# Editing a nanobody against a Mycetocola cysteine methyltransferase

The target is a cysteine methyltransferase from Mycetocola, or possibly one domain of it. The site lies along a helix near its N-terminus, and the binder is a 121-residue nanobody. None of these binders has been made or tested, and every structure and outcome is a computed prediction.

Target sequence: MPEITDAEAFLEGVYVVALAIPAGRVMSYGGIAAALGTRAARQVGKILASQGDDLPWWRVVRADGTLPAELQARARSHWLSEGTPVRGTGADTRPAAAAFLRPQKNALRPGDRPVESGPPNGEHGNPLR

Starting nanobody: QVQLQESGGGLVQAGGSLRLSCAASRSISNFVAVNWYRQPPGMQRELVATILHRKRTLYADSVKGRFTISRDRARNTVYLQMNSLKPEDTGVYYCNAGVYDVELGRLQNYWGQGTQVTVSS

Folding the sequences together gives this model.
């Protein structure tokens, strides 16, 4: 019998969901995890970082619209070119609520620490630059 | 809301070949995995082959080297090429897909109705 590991299935799922995000729209890391039936938002972030430009990493952000600072400037170019609704200015530019495909948690990580179940801060990632 | 339609089954002599098709009613770009199962007469349904979104393929030991799963994204179709067929390959072949449903925002699982393959000796 063919066997697919849970990690392989999860990777395939993240790939499919991320590629389905239209230009000009975004999802949160937690939103992708929820679409796959899990709470593994940190692992979503790890996959995005490991896959580089194979995935549209700038369309996946924290629930408040932010990315790690080292990625924000590059993402801003993508958001502007794709017509993504944004708010804020300069280094604080981020997708606006209207950019999100589905309702998101309004409270940034209610009761959860940002490190464990929130956005993948510790994965200051390398979507291959 | 994905419909899967199998075709290509039929009667074939041992040593022959068939190509099964699984046509999807929507783009297969949202398919995480497509599986072929078969149910031999009087037996439990068994997994035969899998193709993942990133093209990795997996096969049951009983069909390795004889069957090839592939896909055509332009036609939204997944194929099972079955060569060197044996009477033991007789059964109803089902297409199954795990699909990210964009409207629902979650994974869904879909089955086709099946196509009969009969291999005579």
């Amino acid at each position: 019998m063919p066997e697919i590991t849970d990690a392989e299935a999860f990777l395939e799922g993240v790939y499919v969901v991320a590629l389905a995000i239209p230009a000009g729209r975004v999802m949160s890391y937690g939103g992708i995890a929820a679409a796959l039936g899990t709470r593994a938002a940190r692992q979503v972030g790890k996959i995005l970082a490991s896959q580089g430009d194979d995935l549209p990493w700038w369309r996946v952000v924290r629930a408040d619209g932010t990315l790690p600072a080292e990625l924000q400037a590059r993402a801003r170019s993508h958001w502007l070119s794709e017509g993504t609704p944004v708010r804020g200015t300069g280094a604080d530019t981020r997708p606006a609520a209207a950019a999100f495909l589905r309702p998101q948690k309004n409270a940034l990580r209610p009761g959860d620490r940002p490190v464990e179940s929130g956005p993948p801060n510790g994965e200051h990632g390398n979507p291959l630059r | 809301q994905v419909q899967l339609q199998e075709s290509g089954g039929g009667l074939v002599q041992a040593g022959g070949s068939l190509r099964l098709s699984c046509a999807a009613s929507r783009s297969i770009s949202n398919f995480v995995a497509v599986n072929w199962y078969r149910q031999p007469p009087g037996m439990q349904r068994e997994l035969v082959a899998t193709i993942l979104h990133r093209k990795r393929t997996l096969y049951a030991d009983s069909v390795k080297g004889r069957f090839t799963i592939s896909r055509d994204r332009a036609r939204n179709t997944v194929y099972l090429q079955m060569n060197s067929l044996k009477p033991e390959d007789t059964g109803v072949y089902y297409c199954n897909a795990g699909v990210y449903d964009v409207e629902l925002g979650r994974l869904q699982n879909y089955w086709g109705q099946g196509t009969q393959v009969t291999v005579s000796s």

Residues are numbered straight along each chain, with no antibody numbering scheme.

In the starting model, the binder's H53 and R54 make backbone hydrogen bonds to target E12, while R54 and R56 form salt bridges with target E12 and E8. Binder V32 and Y100 cover the helix around target V16, and L107 reaches target A35 and L36. Each mutant is built from the best design so far, the parent, and compared with it.

## L52→K/Y59→R

Would L52→K/Y59→R be likely to loosen the binder's hold? Yes, the predicted hold is weaker, so the parent stays.

In CDR2, L52 rests against target I4 and E12. Lysine trades that packing for a salt bridge to E12, while R59 loses the tyrosine's faint touch on target P2. The binder shifts, and its V32 leaves target E12 and G13. The new charge pair may not repay the lost packing, but either edit could be responsible.

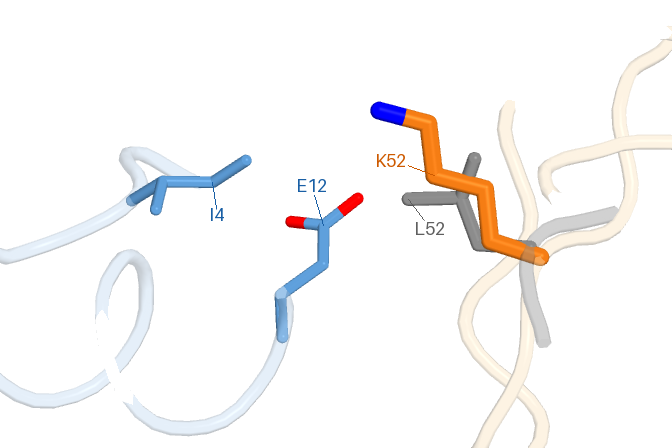
L52→K near target I4 and E12, with the old binder laid onto the new pose, the old side chain gray, the new one orange and target residues blue. Only one of the repeated predictions is pictured each time, with dashes for its possible hydrogen bonds; the text counts only contacts that most of the models share.

## N30→G/L107→Y

Should the N30→G/L107→Y mutant bind worse than the parent? Yes, it is predicted to bind far worse, and it is dropped.

N30, in CDR1, only grazes target V16 and A20. L107, in CDR3, lies against target L36 and shares a backbone hydrogen bond with A35. The mutant has no reliable docking arrangement, so there are no new contacts to read. Glycine could loosen its loop, or tyrosine could suit the nonpolar patch poorly.

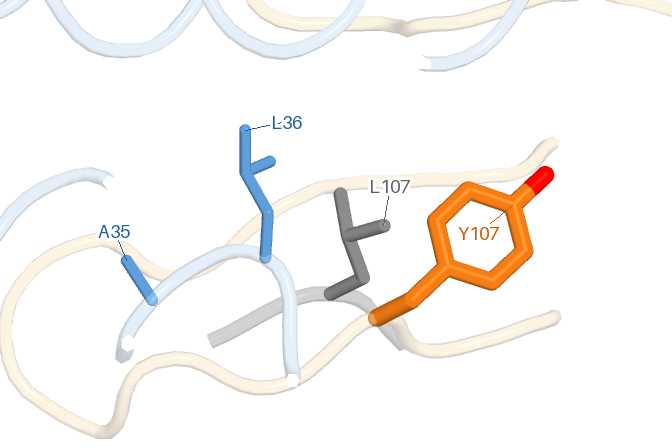
L107→Y beside target A35 and L36, with the mutant laid onto the parent's pose.

## R54→Y/L107→I

What does R54→Y/L107→I do to complex formation? It is predicted to disfavor it, and neither edit is kept.

R54, in CDR2, lies across target L11, E12 and Y15, and tyrosine cannot reproduce its salt bridge to E12. Isoleucine keeps position 107 nonpolar but branches closer to the backbone. The model cannot place this mutant with confidence, and the pair does not reveal each edit's share.

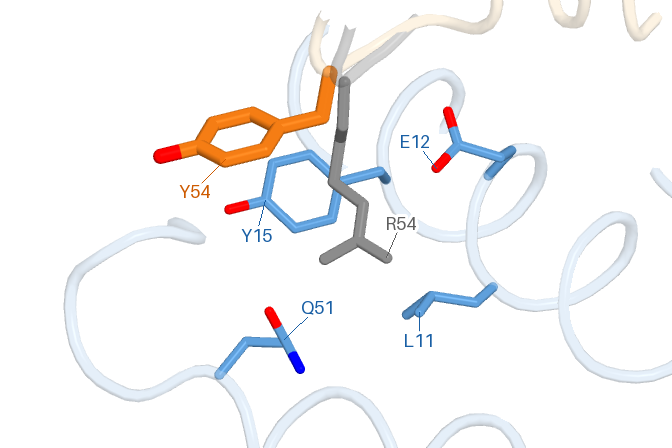
R54→Y among target L11, E12, Y15 and Q51, with the mutant laid onto the parent's pose.

## V102→Y

What is the predicted effect of V102→Y on binding? Decline, and a large one, so valine stays.

This CDR3 residue just brushes target A20. With tyrosine, no dependable pose emerges. A large ring may be hard to accommodate here, although the valine's slight contact does not explain so steep a fall.

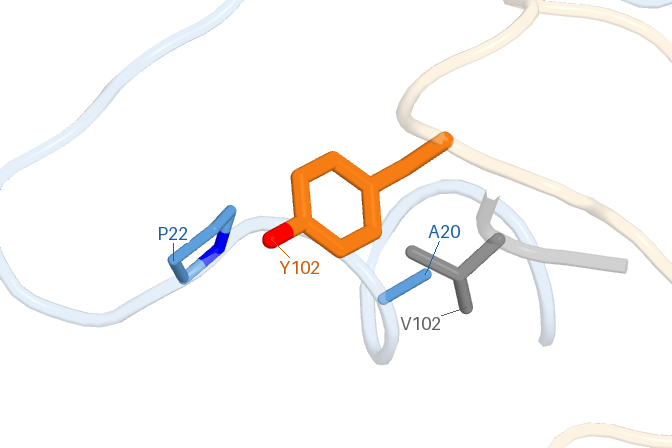
V102→Y near target A20 and P22.

## L107→F

Does L107→F weaken or strengthen binding? It strengthens predicted binding, and this mutant becomes the parent.

The binder shifts and gives up the backbone hydrogen bond to target A35. Phenylalanine keeps target L36 and adds V17, along with G125 and P127 in the target's C-terminal tail. Binder H53 also gains target Y15. In this pose, the wider nonpolar contact seems to outweigh the lost bond.

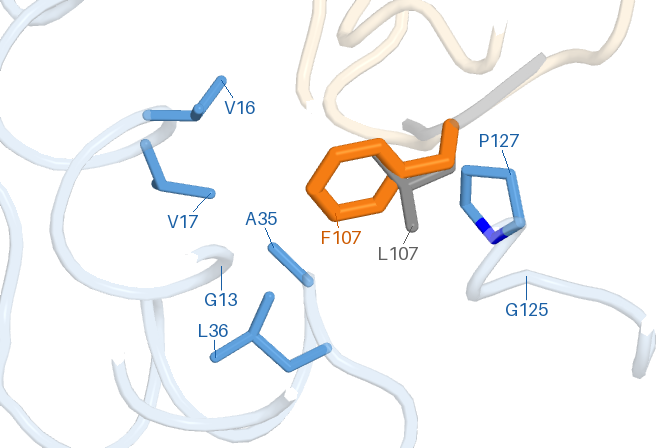
L107→F among target V17, A35, L36, G125 and P127, with the old binder laid onto the new pose.

## G98→N

Is G98→N likely to compromise the binder's grip? No, the modelled grip tightens, and N98 is carried forward.

Glycine, at the base of CDR3, hardly reaches target P127. Asparagine settles against that proline, and binder F107 picks up target V16. A short side chain probably fills space that glycine leaves empty, and it may also steady the loop.

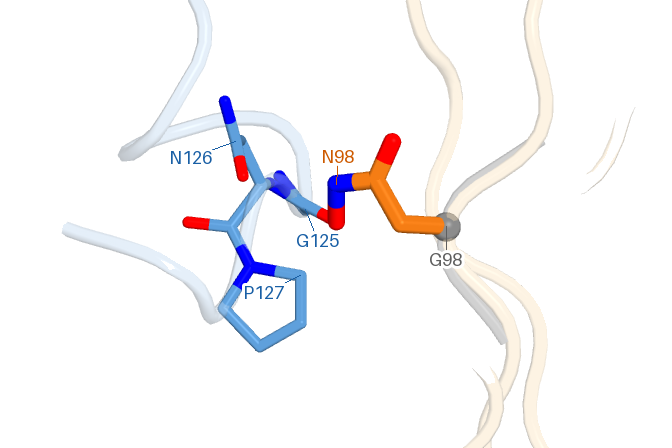
G98→N beside target G125, N126 and P127.

## R56→K

Should we expect R56→K to bind worse than the parent? No, it is predicted to bind about the same, and arginine stays.

In CDR2, R56 both leans on target E8 and forms a salt bridge with it. Lysine loses the packing but keeps the bridge, which suggests that positive charge matters more here than exact shape.

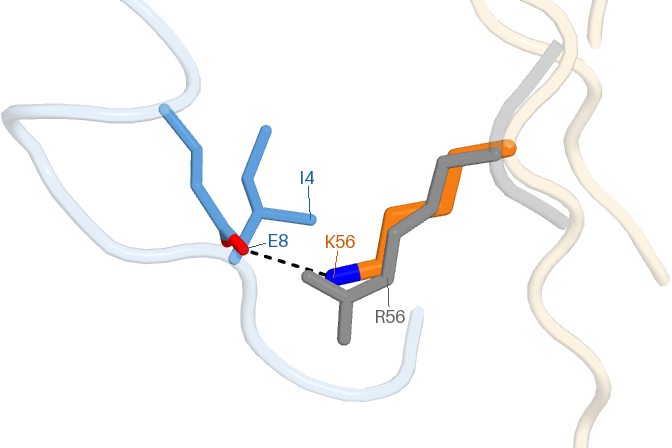
R56→K near target I4 and E8.

## R54→Y

How does R54→Y alone affect complex formation? It is predicted to disfavor it strongly, so R54 is retained.

In this parent, the arginine spans target L11, E12 and Y15 and makes a backbone hydrogen bond to E12. Tyrosine leaves the binder without a credible pose. The salt bridge is absent from this parent's model, so charge may be only part of the reason. Arginine's long, flexible chain probably follows the helix better than a rigid ring can.

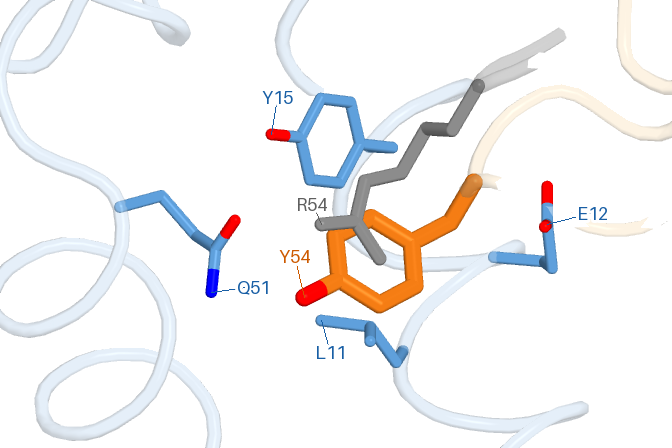
R54→Y among target L11, E12, Y15 and Q51.

## F107→Y

Which word sums up the expected effect of F107→Y on binding? Decline, a steep one, and the parent stands.

F107 sits against target V16, V17 and L36, all nonpolar. Tyrosine adds only a hydroxyl, yet the model no longer settles on a pose. Burying that polar group without a partner is a plausible cost, and it would also fit the earlier double mutant carrying Y107.

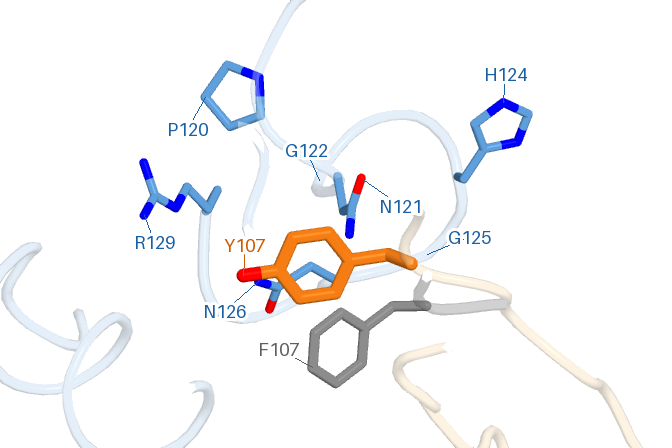
F107→Y with target tail residues including H124, G125 and N126, the mutant laid onto the parent's pose.

## Q108→A

Is binding stronger or weaker with Q108→A? Neither, as predicted binding holds steady, and glutamine stays.

Neither side chain keeps a lasting contact from this CDR3 position. Neighboring F107 loses target V16 at no evident cost. The glutamine appears to contribute little to the interface.

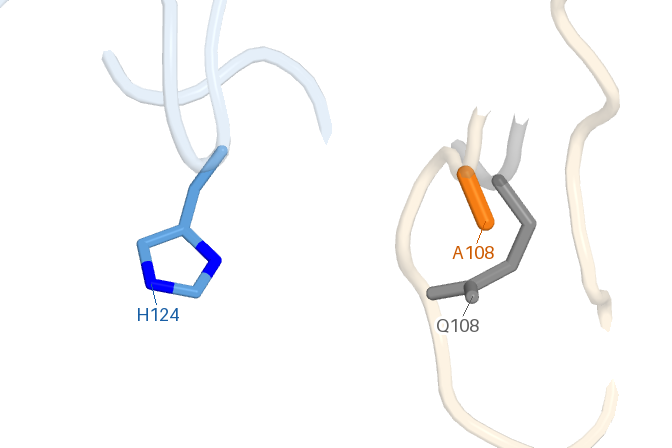
Q108→A near target H124.

## N98→Q

Would N98→Q be likely to weaken the hold on the target? Yes, the computed hold slackens, so N98 remains.

Glutamine has the same amide on a chain one carbon longer. It leaves target P127 and hydrogen-bonds to the backbone of target D112. The pose changes, bringing binder Y37 and W111 against target P114. These new contacts bring no net gain, which suggests that asparagine's shorter reach fits better.

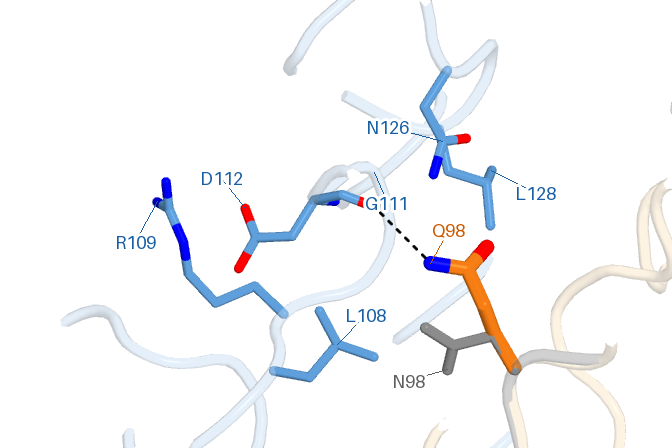
N98→Q near target D112, N126 and L128, with the old binder laid onto the new pose.

## G105→L

Ought the G105→L mutant to bind worse than its parent? No, it is predicted to bind better, and it becomes the new parent.

This CDR3 glycine only skims target A35 and R102. Leucine nestles against the target loop formed by L101, R102 and P103. The binder shifts, its L58 leaving target P2 and its Y100 leaving V16. Covering the loop's nonpolar surface, including the carbon chain of the arginine, probably more than repays those losses.

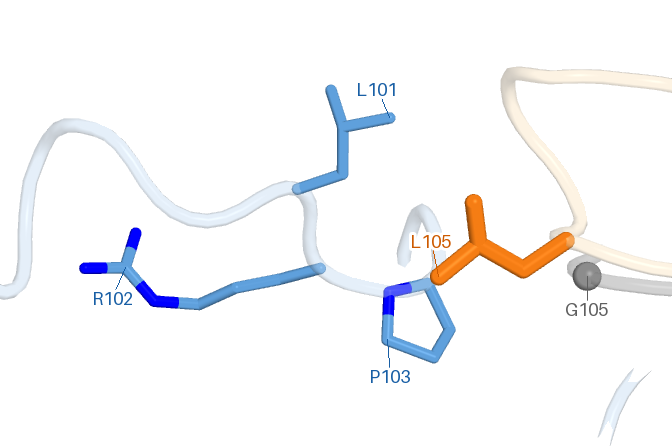
G105→L against target L101, R102 and P103, with the old binder laid onto the new pose.

## L52→Y/F107→V

What is the outcome of L52→Y/F107→V for complex formation? The prediction favors the complex, and both edits are carried forward.

Y52 keeps target E12 and exchanges I4 for A9. V107 gives up the phenylalanine's contacts with target V16, V17 and L36, but restores the backbone hydrogen bond to A35 and meets L128. In the shifted pose, binder R54 regains its salt bridge to target E12, and framework R45 reaches target N121.

A smaller residue at 107 may let the backbone approach A35 while the ring at 52 covers the helix. Neither edit is tested alone, so the credit belongs to the pair.

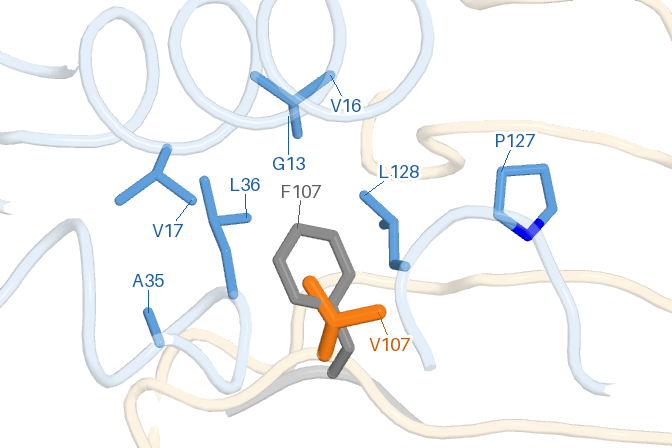
F107→V among target V16, V17, A35, L36 and L128.

## Q108→L

What change in binding is predicted for Q108→L? None, so the parent is unchanged.

Where glutamine has no stable partner, leucine meets target D112, R113 and P114. The pose shifts, and binder V107 and N109 form backbone hydrogen bonds with target V115 and R113. Meanwhile, contacts with target P119, N121 and L128 disappear. One grip on the tail seems to be exchanged for another of similar worth.

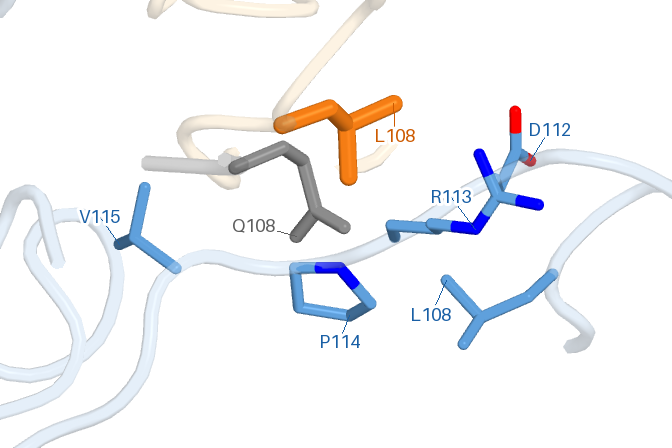
Q108→L near target D112, R113, P114 and V115.

## Y59→W

Does Y59→W strengthen binding or weaken it? It weakens predicted binding, and tyrosine stays.

Neither ring makes a persistent target contact from this CDR2 position. Still, the binder moves, with its H53 gaining target Y15 and its V107 losing target L128. The effect may be indirect, since the contacts at 59 do not explain it.

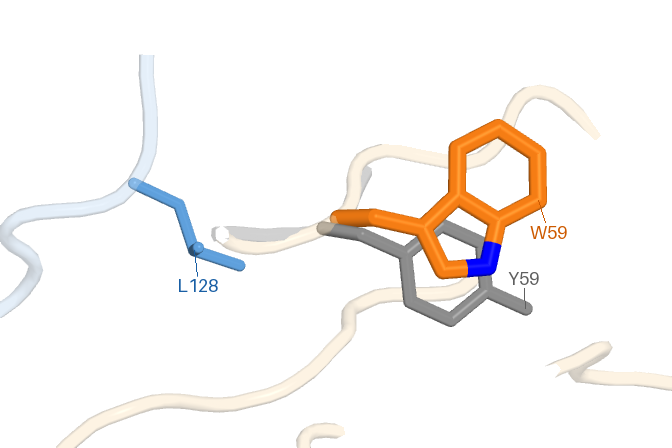
Y59→W, with target L128 shown.

## V102→L

Is V102→L likely to compromise the binder's hold? Yes, the predicted hold loosens, and the edit is dropped.

Leucine, like valine, only grazes target A20, and binder R45 loses target N121. The local contacts offer no clear cause. Since tyrosine also fares poorly here, the compact valine may help maintain the shape of CDR3.

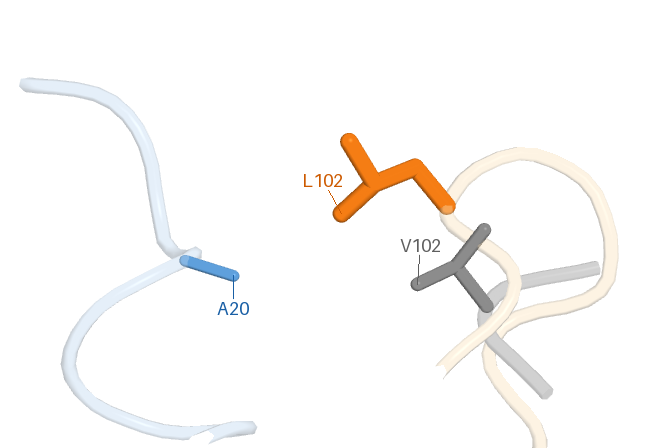
V102→L near target A20.

## What this target wants from a binder

The best design carries L52→Y/G98→N/G105→L/L107→V, with position 107 reached by way of phenylalanine. It is predicted to bind far better than the start, and its interface is modelled with confidence.

Final nanobody: QVQLQESGGGLVQAGGSLRLSCAASRSISNFVAVNWYRQPPGMQRELVATIYHRKRTLYADSVKGRFTISRDRARNTVYLQMNSLKPEDTGVYYCNANVYDVELLRVQNYWGQGTQVTVSS

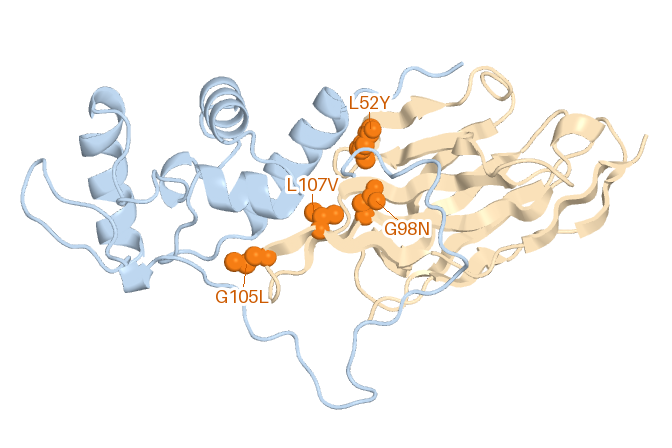
The whole final complex, with the target pale blue, the binder pale orange and the side chains that differ from the start as orange spheres.

Along the target's N-terminal helix, the predictions favor arginine at binder position 54, spanning target L11, E12 and Y15, and a positive residue at 56 near target E8. Binder V32, H53 and Y100 cover the surface around target V16, and Y52, adopted together with V107, lies against target A9 and E12.

In CDR3, they favor leucine at 105 against the target's L101–P103 loop and a nonpolar residue at 107 near target A35 and L36, with the preferred size perhaps depending on the pose. Position 98 does best with a short amide, and in the final model N98 hydrogen-bonds to target N126 and touches L128. Framework Q44, R45 and Y94 also meet the tail, though tail contacts vary between models and deserve less trust.

The predictions argue against tyrosine at binder positions 54 and 107, glutamine at 98, tryptophan at 59 and anything bulkier than valine at 102. Position 108 tolerates both replacements tried, and its extra contacts bring no predicted gain when they displace others.